How does a binder cover exposed leucines and prolines while also satisfying the acidic and polar groups between them? That is the problem posed by this patch of helices and loops on a DUF1810 domain-containing protein from Aliikangiella. The binder is a 125-residue nanobody.

Target sequence: MKSSNKDYNLERFKIAQDKCYHKVKAELSTERKLTHWMWYIFPQVYGLGQSATAQFYSIKSLPEANAYWRDPLLAGRLKECCQLLIDARETNITKIMGSPDDLKLCSSMTLFDHVIDNNSVFKLVLEKYYNASADPLTLEKIASWNAASE

Starting nanobody: QVQLQESGGGLVQPGGSLRLSCAASGFTLSKYLMGWFRQAPGKEREFVAASRGFGGITNYADSVKGRFTISTDNAKNTVYLQMNSLNSGDTAVYYCAAKTYRGYSDLSNFPAEYWGQGTQVTVSS

Here is the predicted structure of the unmutated complex.
Amino acid sequence: MKSSNKDYNLERFKIAQDKCYHKVKAELSTERKLTHWMWYIFPQVYGLGQSATAQFYSIKSLPEANAYWRDPLLAGRLKECCQLLIDARETNITKIMGSPDDLKLCSSMTLFDHVIDNNSVFKLVLEKYYNASADPLTLEKIASWNAASE
Amino acid sequence: QVQLQESGGGLVQPGGSLRLSCAASGFTLSKYLMGWFRQAPGKEREFVAASRGFGGITNYADSVKGRFTISTDNAKNTVYLQMNSLNSGDTAVYYCAAKTYRGYSDLSNFPAEYWGQGTQVTVSS
Repeated sequence: MKSSNKDYNLERFKIAQDKCYHKVKAELSTERKLTHWMWYIFPQVYGLGQSATAQFYSIKSLPEANAYWRDPLLAGRLKECCQLLIDARETNITKIMGSPDDLKLCSSMTLFDHVIDNNSVFKLVLEKYYNASADPLTLEKIASWNAASE
Repeated sequence: QVQLQESGGGLVQPGGSLRLSCAASGFTLSKYLMGWFRQAPGKEREFVAASRGFGGITNYADSVKGRFTISTDNAKNTVYLQMNSLNSGDTAVYYCAAKTYRGYSDLSNFPAEYWGQGTQVTVSS
């Protein structure tokens, strides 16, 4: 059933998150992102970020996105971070995340909402902060994955 | 090629409102960051507002926050700037601007690639 972890190298996320996850939760709880963790806390599709770091932590396929969500630690952390944003009193995501991380969050929520079943915490984030709009560049990337995998 | 055409400028009294439009052609808004800049006589062009073509993500210069609103109509391929509570400091030529969204760009650092011709806004009593 399962590709080994080395097929997607999910450890790259765990290693990065383990160093700073308590800080990530603190910043989200106080509604102000202050440090640099966007790429491995809210992963995005390959091709939107240009830096080596953005490319290293990018999600490159539907099976990788599903593997991320099936990992109990990664899924639990992603859900917890989303819940902190859902519970926030601030409604302007740019004030919480800053620019361009406000754009990156939309892309990440679009990715996981698209490839994960309904009742999604990701849809709730999109509804609260993005007028229920999806990131069209992320949807284009996902569509290209579907064409290639067929 | 990308073309931007502003309209809606004019003379308005202090405290009044004005809505600028920027019709875009040669691209779809969802693939561009869109913005407004302004230039008063003898001053440098300054950032006013920026938006993605979707999702409500915006940024504003401090001098206009709470008074100006940038918005988009993807069906008309048009960007708007609603300007309320205008004062004499808002008198300027207003330019529509666009930048290709190839990846994430900081809305506060908006190095525009395309510019409109500008529309004059004059606030006088």

All structures and binding changes here are computed predictions, not experimental observations. Residues are numbered sequentially along each chain, not by an antibody scheme.

At the start, Lys31 in the nanobody's CDR1 forms a salt bridge with target Glu140. In CDR2, Arg52 and Ile57 meet target Leu103, while Phe54 lies against target Cys106 and Ala134 to Pro136. In CDR3, Tyr101 rests on target Leu137, and Tyr104 sits among target residues including Leu48, Leu103 and Lys104.

## Round 1

Q: Is Arg52→Tyr/Tyr104→Phe a gain-of-affinity change?

A: Yes, predicted affinity improves greatly, and this becomes the current lead. Tyr52 keeps the contact with target Leu103, offering it a ring instead of a charged side chain. Phe104 gives up hydrogen bonds to target Gln44 and Ser107, but keeps most of its neighbours and gains a backbone hydrogen bond with target Leu48. Binder Phe54 also reaches target Leu103, and binder Tyr101 hydrogen-bonds to target Asp135. A less polar surface may suit these leucines, though neither replacement can be credited alone.

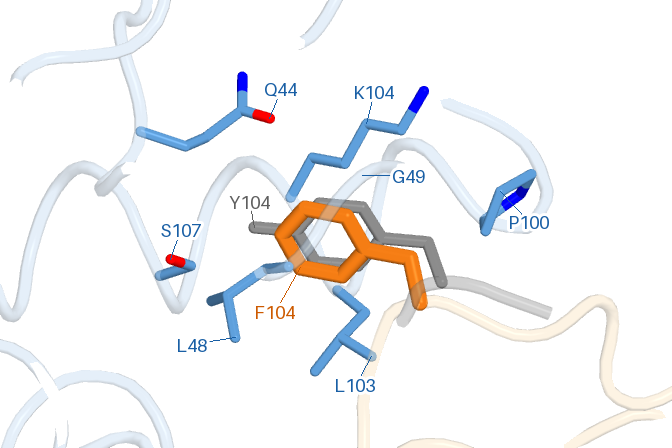
Tyr104→Phe, with the old side chain gray, the new one orange, and target residues including Gln44, Leu48 and Ser107 blue. Each close-up shows one of several predicted models, with close polar atoms joined by dashes; the discussion ignores those that don't recur across predictions.

## Round 2

Q: Does Tyr101→Arg tend to improve or spoil binding?

A: It is predicted to improve it, and is carried forward. This CDR3 position still touches target Leu103 and Leu137 but leaves Pro136, and its hydrogen bond to target Asp135 becomes a salt bridge. Arginine probably fits because its hydrocarbon stem lies along the leucines while its tip pairs with the acid.

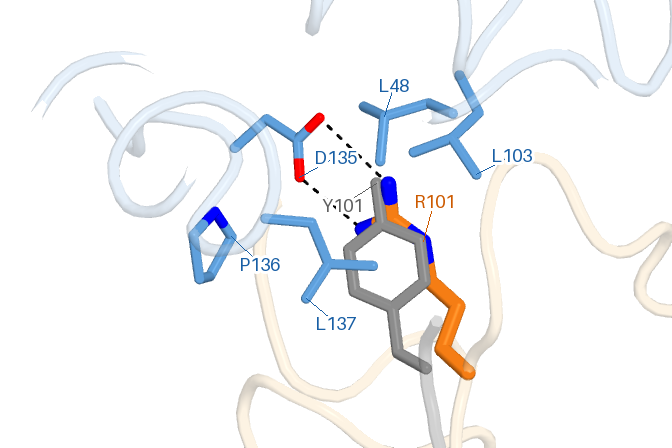
Tyr101→Arg beside target Leu103, Asp135 and Leu137.

## Round 3

Q: Does Tyr52→Ile/Gly55→Trp/Ile57→Asn/Arg101→Lys favour or disfavour binding?

A: It strongly disfavours predicted binding, so the current lead stands. The variant cannot be placed reliably, leaving its contacts unknown. In the lead, CDR2 Gly55 skims the target loop around Tyr130, and binder Ile57 leans on target Asp102 and Tyr130. Crowding by tryptophan or loss of nonpolar contact could contribute.

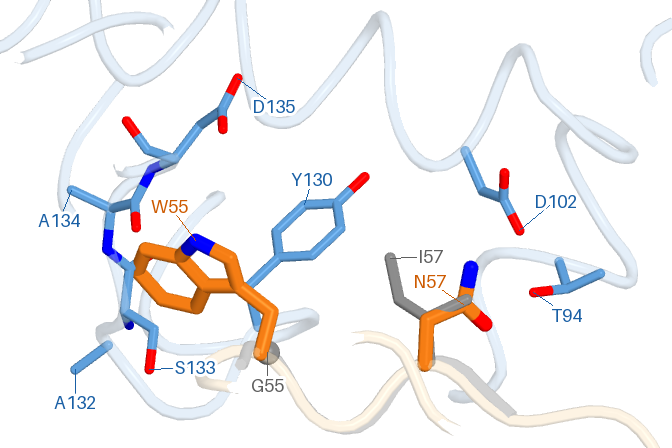
Gly55→Trp/Ile57→Asn laid onto the earlier pose, near target Asp102, Tyr130 and Ser133.

## Round 4

Q: Should Ser30→Ile be included in affinity maturation?

A: Yes; it boosts modelled binding and joins the current lead. Serine at this CDR1 position only grazes target Pro136, whereas isoleucine settles against it. The larger nonpolar side chain plausibly shields more of the proline ring from water.

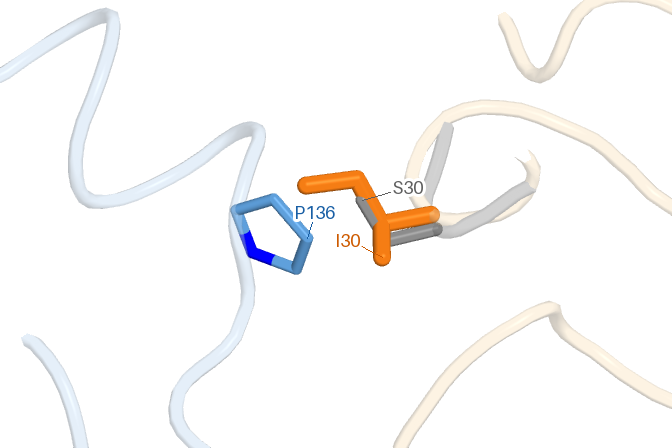
Ser30→Ile beside target Pro136.

## Round 5

Q: What is the effect of Phe54→Leu/Gly55→Asn on binding, in brief?

A: Strongly negative, by prediction, and the pair is dropped. Phe54 spans target Leu103 and Ala134 to Pro136, while Leu54 makes only a backbone hydrogen bond to target Ser133. Asn55 adds little contact, and binder Arg101 loses target Leu103. Losing the broad ring is a likely cause, although the glycine replacement may share the blame.

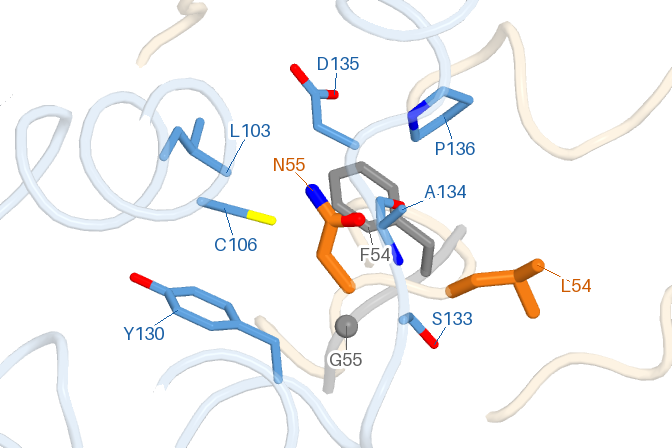
Phe54→Leu/Gly55→Asn with target Leu103, Tyr130 and Ser133 to Pro136.

## Round 6

Q: Does Lys31→Tyr/Gly55→Ile/Gly103→Asn/Asp106→Glu bring a gain in affinity?

A: No, it sharply reduces predicted affinity and is set aside. No dependable bound structure emerges to explain why. The set removes the lysine that pairs with target Glu140 and enlarges glycines in CDR2 and CDR3, where room may be limited.

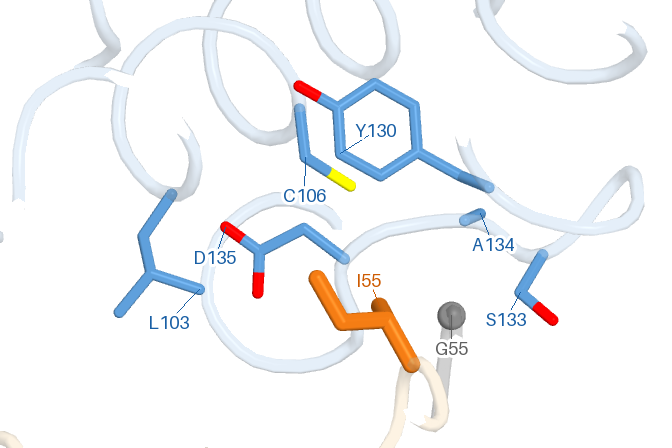
Gly55→Ile near target Tyr130, Ser133 and Ala134.

## Round 7

Q: Would Phe54→Arg/Gly55→Leu/Phe104→Tyr/Leu107→Tyr improve or spoil binding?

A: It is expected to spoil it badly, and the current lead is unchanged. Where this variant sits is uncertain. It puts a charge where Phe54 covers target Leu103 and Pro136, and restores the hydroxyl at binder position 104, but no single cause can be identified.

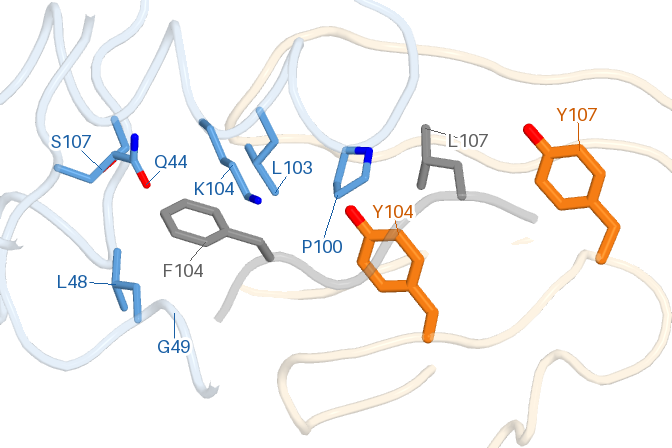
Phe104→Tyr/Leu107→Tyr laid onto the earlier pose, with target Gln44, Leu48, Pro100 and Ser107.

## Round 8

Q: Is binding favoured or disfavoured by Lys31→Thr?

A: Computed binding is disfavoured, so the lead keeps its lysine. Threonine preserves this CDR1 contact with target Leu137, but it is short and uncharged, and the salt bridge to target Glu140 disappears. That is the likely cost in this background.

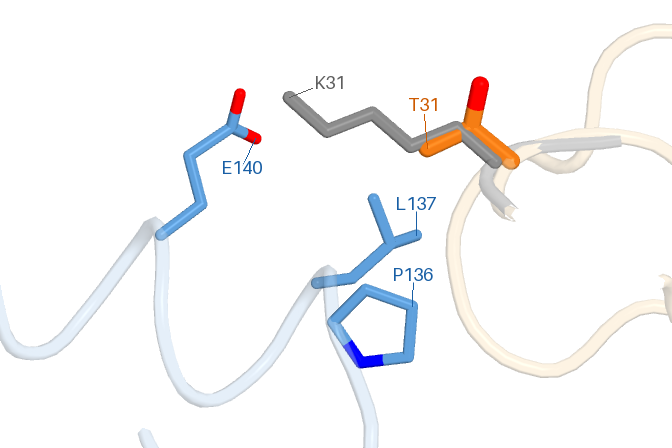
Lys31→Thr beside target Pro136, Leu137 and Glu140.

## Round 9

Q: Should Phe54→Trp/Gly56→Arg go forward in affinity maturation?

A: No; it seems to undermine predicted binding severely. Both CDR2 residues grow, one where Phe54 already fits against target Ala134 to Pro136, the other where Gly56 brushes target Asn131. Crowding is possible, but there is no trustworthy model of the complex to confirm it.

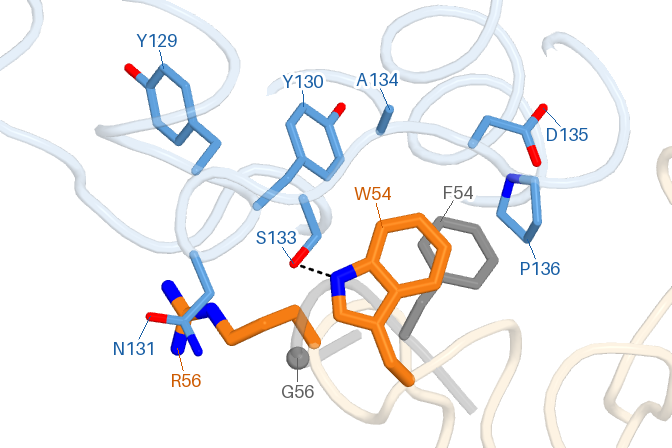
Phe54→Trp/Gly56→Arg with target Asn131 and Ala134 to Pro136.

## Round 10

Q: In short, what effect does Arg102→Glu have on binding?

A: A large negative one is predicted, and the variant is not kept. Arg102 in CDR3 only lightly meets target Leu48 and Gln50, and glutamate finds no lasting partner. The charge reversal may matter, but the contacts do not explain so large a loss.

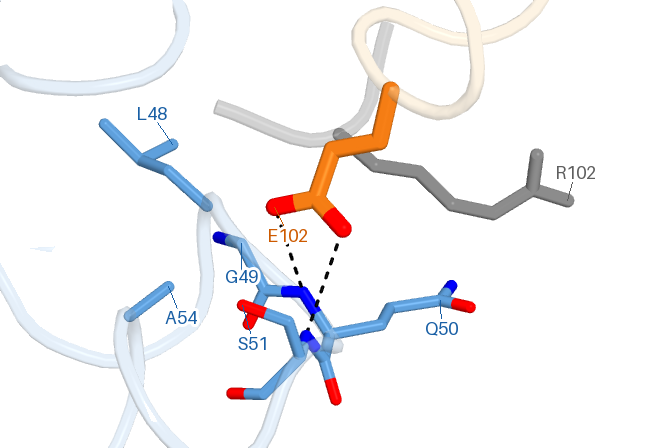
Arg102→Glu, with the old binder laid onto the new pose, near target Leu48 and Gln50.

## Round 11

Q: Is Ile57→Asn/Arg102→Phe/Phe104→Ile/Asp106→Gln a gain-of-affinity combination?

A: No, predicted affinity falls steeply, and the current lead stays. No convincing binding arrangement is found. The set removes both the ring lodged between target Leu48 and Lys104 and the isoleucine against target Tyr130, either of which could matter.

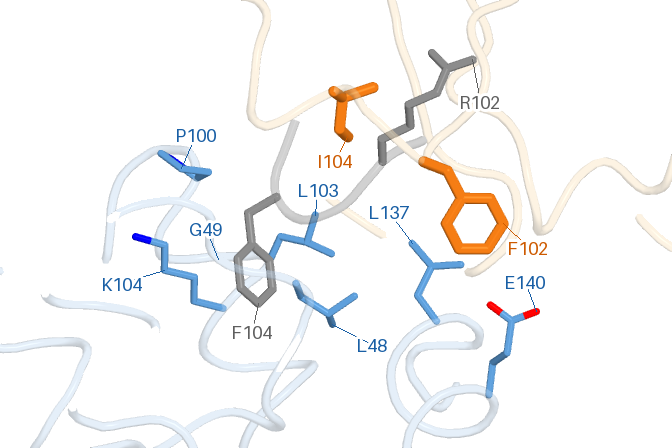
Arg102→Phe/Phe104→Ile laid onto the earlier pose, with target Leu48, Leu103, Lys104 and Leu137.

## Round 12

Q: Does Lys31→Thr/Thr100→Lys/Arg102→Glu/Asp106→Glu tend to improve or spoil binding?

A: It improves modelled binding, and all four replacements enter the current lead. In CDR3, the longer Glu106 rests against target Pro100, which aspartate only grazes, while Lys100 and Glu102 make no persistent target contact. Thr31 holds target Leu137 but loses the Glu140 salt bridge.

Lys31→Thr and Arg102→Glu are each unfavourable alone, so context evidently matters. The proline contact may help, and Lys100 may partly offset the lost positive charge, but neither is tested separately.

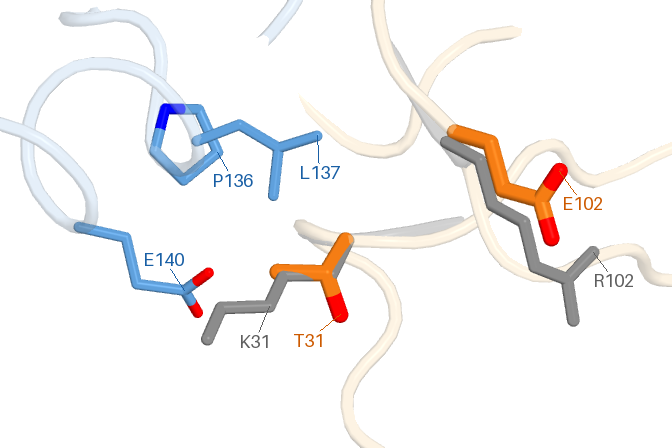
Lys31→Thr/Arg102→Glu with target Pro136, Leu137 and Glu140.

## Round 13

Q: Does Arg101→Tyr favour or disfavour binding in this background?

A: It heavily disfavours predicted binding, so arginine stays. Tyrosine touches target Leu103, Pro136 and Leu137, but offers target Asp135 a hydrogen bond in place of a salt bridge. Binder Thr31 also slips off target Leu137. As in round 2, the charge pair appears to be worth more than the ring's wider contact.

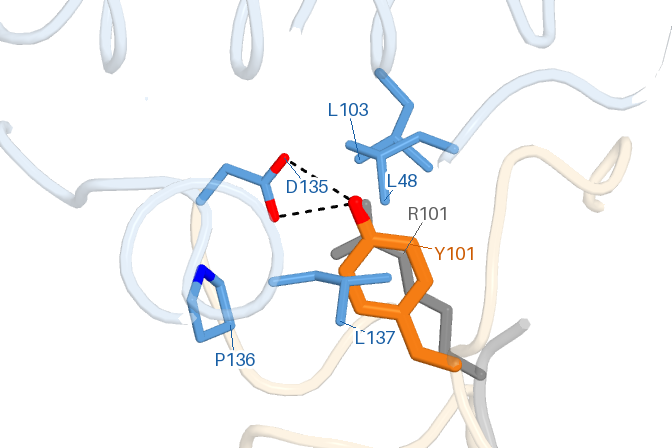
Arg101→Tyr beside target Leu103, Asp135, Pro136 and Leu137.

## Round 14

Q: Does Gly103→Val/Phe104→Leu belong in affinity maturation?

A: No; it greatly undermines computed binding. Valine reaches target Leu48 and Gln50, where glycine makes little contact. Leu104 gains a backbone hydrogen bond with target Leu48 but loses the ring's contacts with target Gln44, Gly49 and Ser107. The new contacts apparently do not compensate for the altered fit of CDR3.

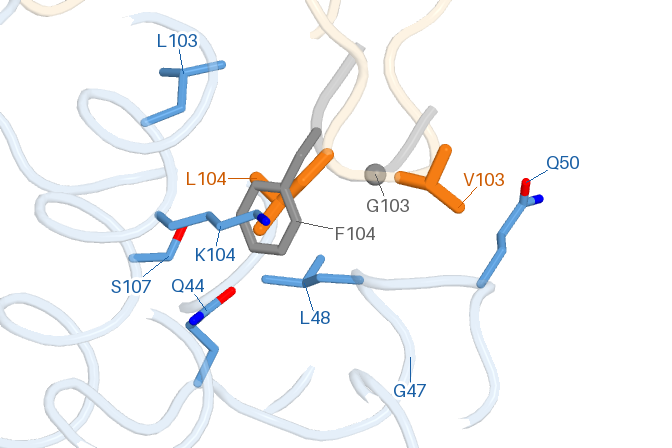
Gly103→Val/Phe104→Leu among target Gln44, Leu48, Gln50 and Ser107.

## Round 15

Q: Briefly, what is the effect of Tyr52→Thr/Gly55→Ala/Gly56→Tyr/Phe104→Leu?

A: Very negative for predicted binding, and the current lead is retained. Thr52 scarcely reaches target Leu103, which binder Arg101 also loses, and Leu104 gives up target Gln44 and Gly49. Ala55 gains contact with target Tyr130, while Tyr56 only skirts target Asn131. Thinner coverage of target Leu103 may be part of the cost.

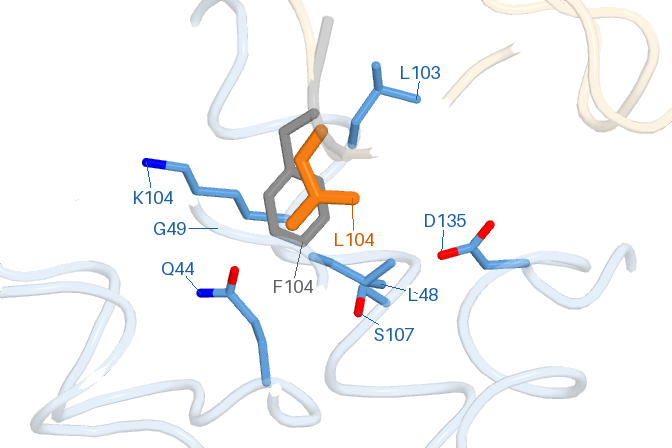
Phe104→Leu with target Gln44, Gly49, Leu103 and Ser107.

## Round 16

Q: Is Phe104→Leu alone a gain-of-affinity replacement?

A: No, it reduces predicted affinity, so phenylalanine stays. Leucine keeps target Leu48, Leu103 and Lys104 but misses Gln44, Gly49 and Ser107, suggesting that it underfills the site. The loss is milder than in rounds 14 and 15, so the accompanying replacements there probably add harm.

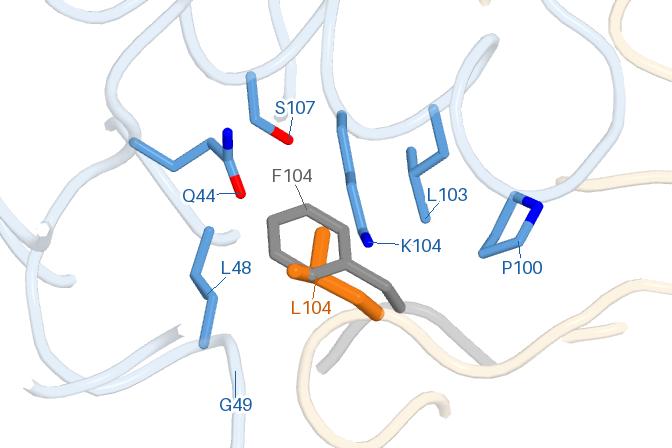
Phe104→Leu among target Gln44, Leu48, Gly49, Lys104 and Ser107.

## Round 17

Q: Is Arg101→Glu likely to improve or spoil binding?

A: It is predicted to spoil it severely, and is not adopted. Glutamate still touches target Leu137 but loses Leu103 and the salt bridge to Asp135. Placing one acid near another probably turns attraction into repulsion.

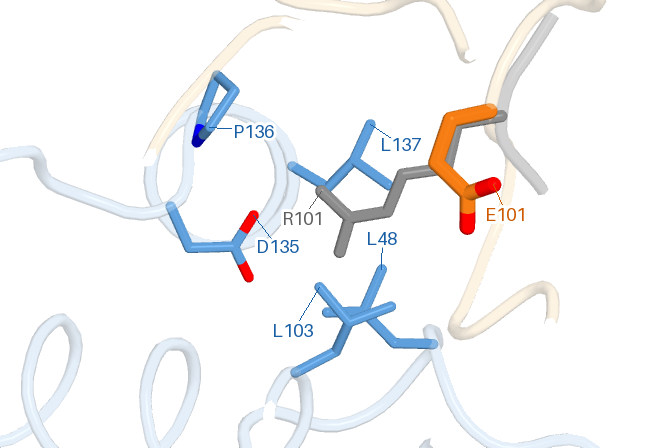
Arg101→Glu beside target Leu103, Asp135 and Leu137.

## Round 18

Q: Does Gly103→Ala favour or disfavour binding?

A: It strongly disfavours modelled binding, and glycine stays. Gly103 lightly borders target Leu48, Leu103 and Leu137. Alanine presses against target Leu48, while binder Ile57 loses target Leu103. These small shifts do not readily explain the loss, though CDR3 may need glycine's small size or backbone freedom here.

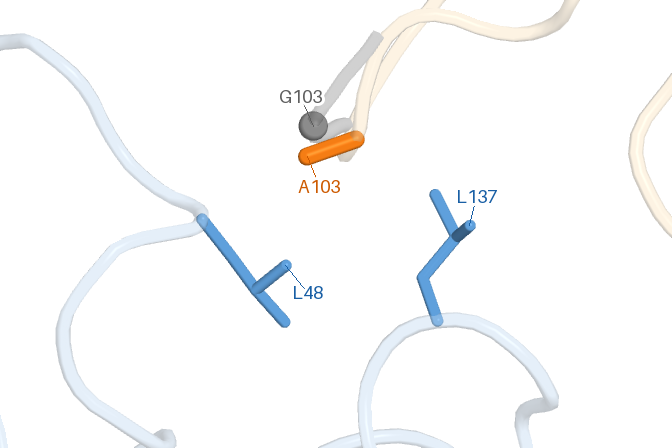
Gly103→Ala with target Leu48 and Leu137.

## The resulting design

The best design is the lead from round 12, predicted to bind far better than the start and with a confidently modelled interface. It carries Ser30→Ile/Lys31→Thr/Arg52→Tyr/Thr100→Lys/Tyr101→Arg/Arg102→Glu/Tyr104→Phe/Asp106→Glu.

Final nanobody: QVQLQESGGGLVQPGGSLRLSCAASGFTLITYLMGWFRQAPGKEREFVAASYGFGGITNYADSVKGRFTISTDNAKNTVYLQMNSLNSGDTAVYYCAAKKREGFSELSNFPAEYWGQGTQVTVSS

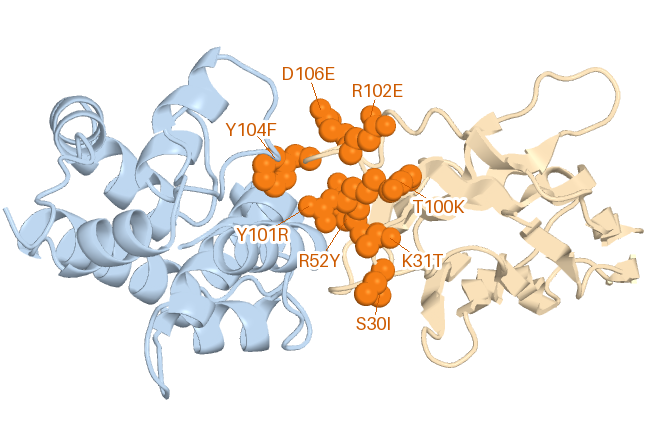
The final complex, with the target pale blue, the binder pale orange and the side chains that differ from the start as orange spheres.

## What this target wants

The predictions favour nonpolar cover for the target's leucines and prolines, together with a well-placed positive charge. In CDR3, that means arginine at 101 to pair with target Asp135, glycine at 103, and phenylalanine at 104 to fill the space beside target Leu48. In CDR1, isoleucine at 30 suits target Pro136. In CDR2, Tyr52, Phe54 and Ile57 gather around target Leu103, though their support comes only from combined replacements.

The predictions argue against tyrosine or an acid at binder position 101, a side chain at 103, and a smaller aliphatic residue at 104. Every combination that replaces binder Phe54, Gly55 or Gly56 also fares poorly. Removing the positive charge at binder position 31 or 102 is unfavourable alone, and is favoured only in the set that also brings Lys100 and Glu106.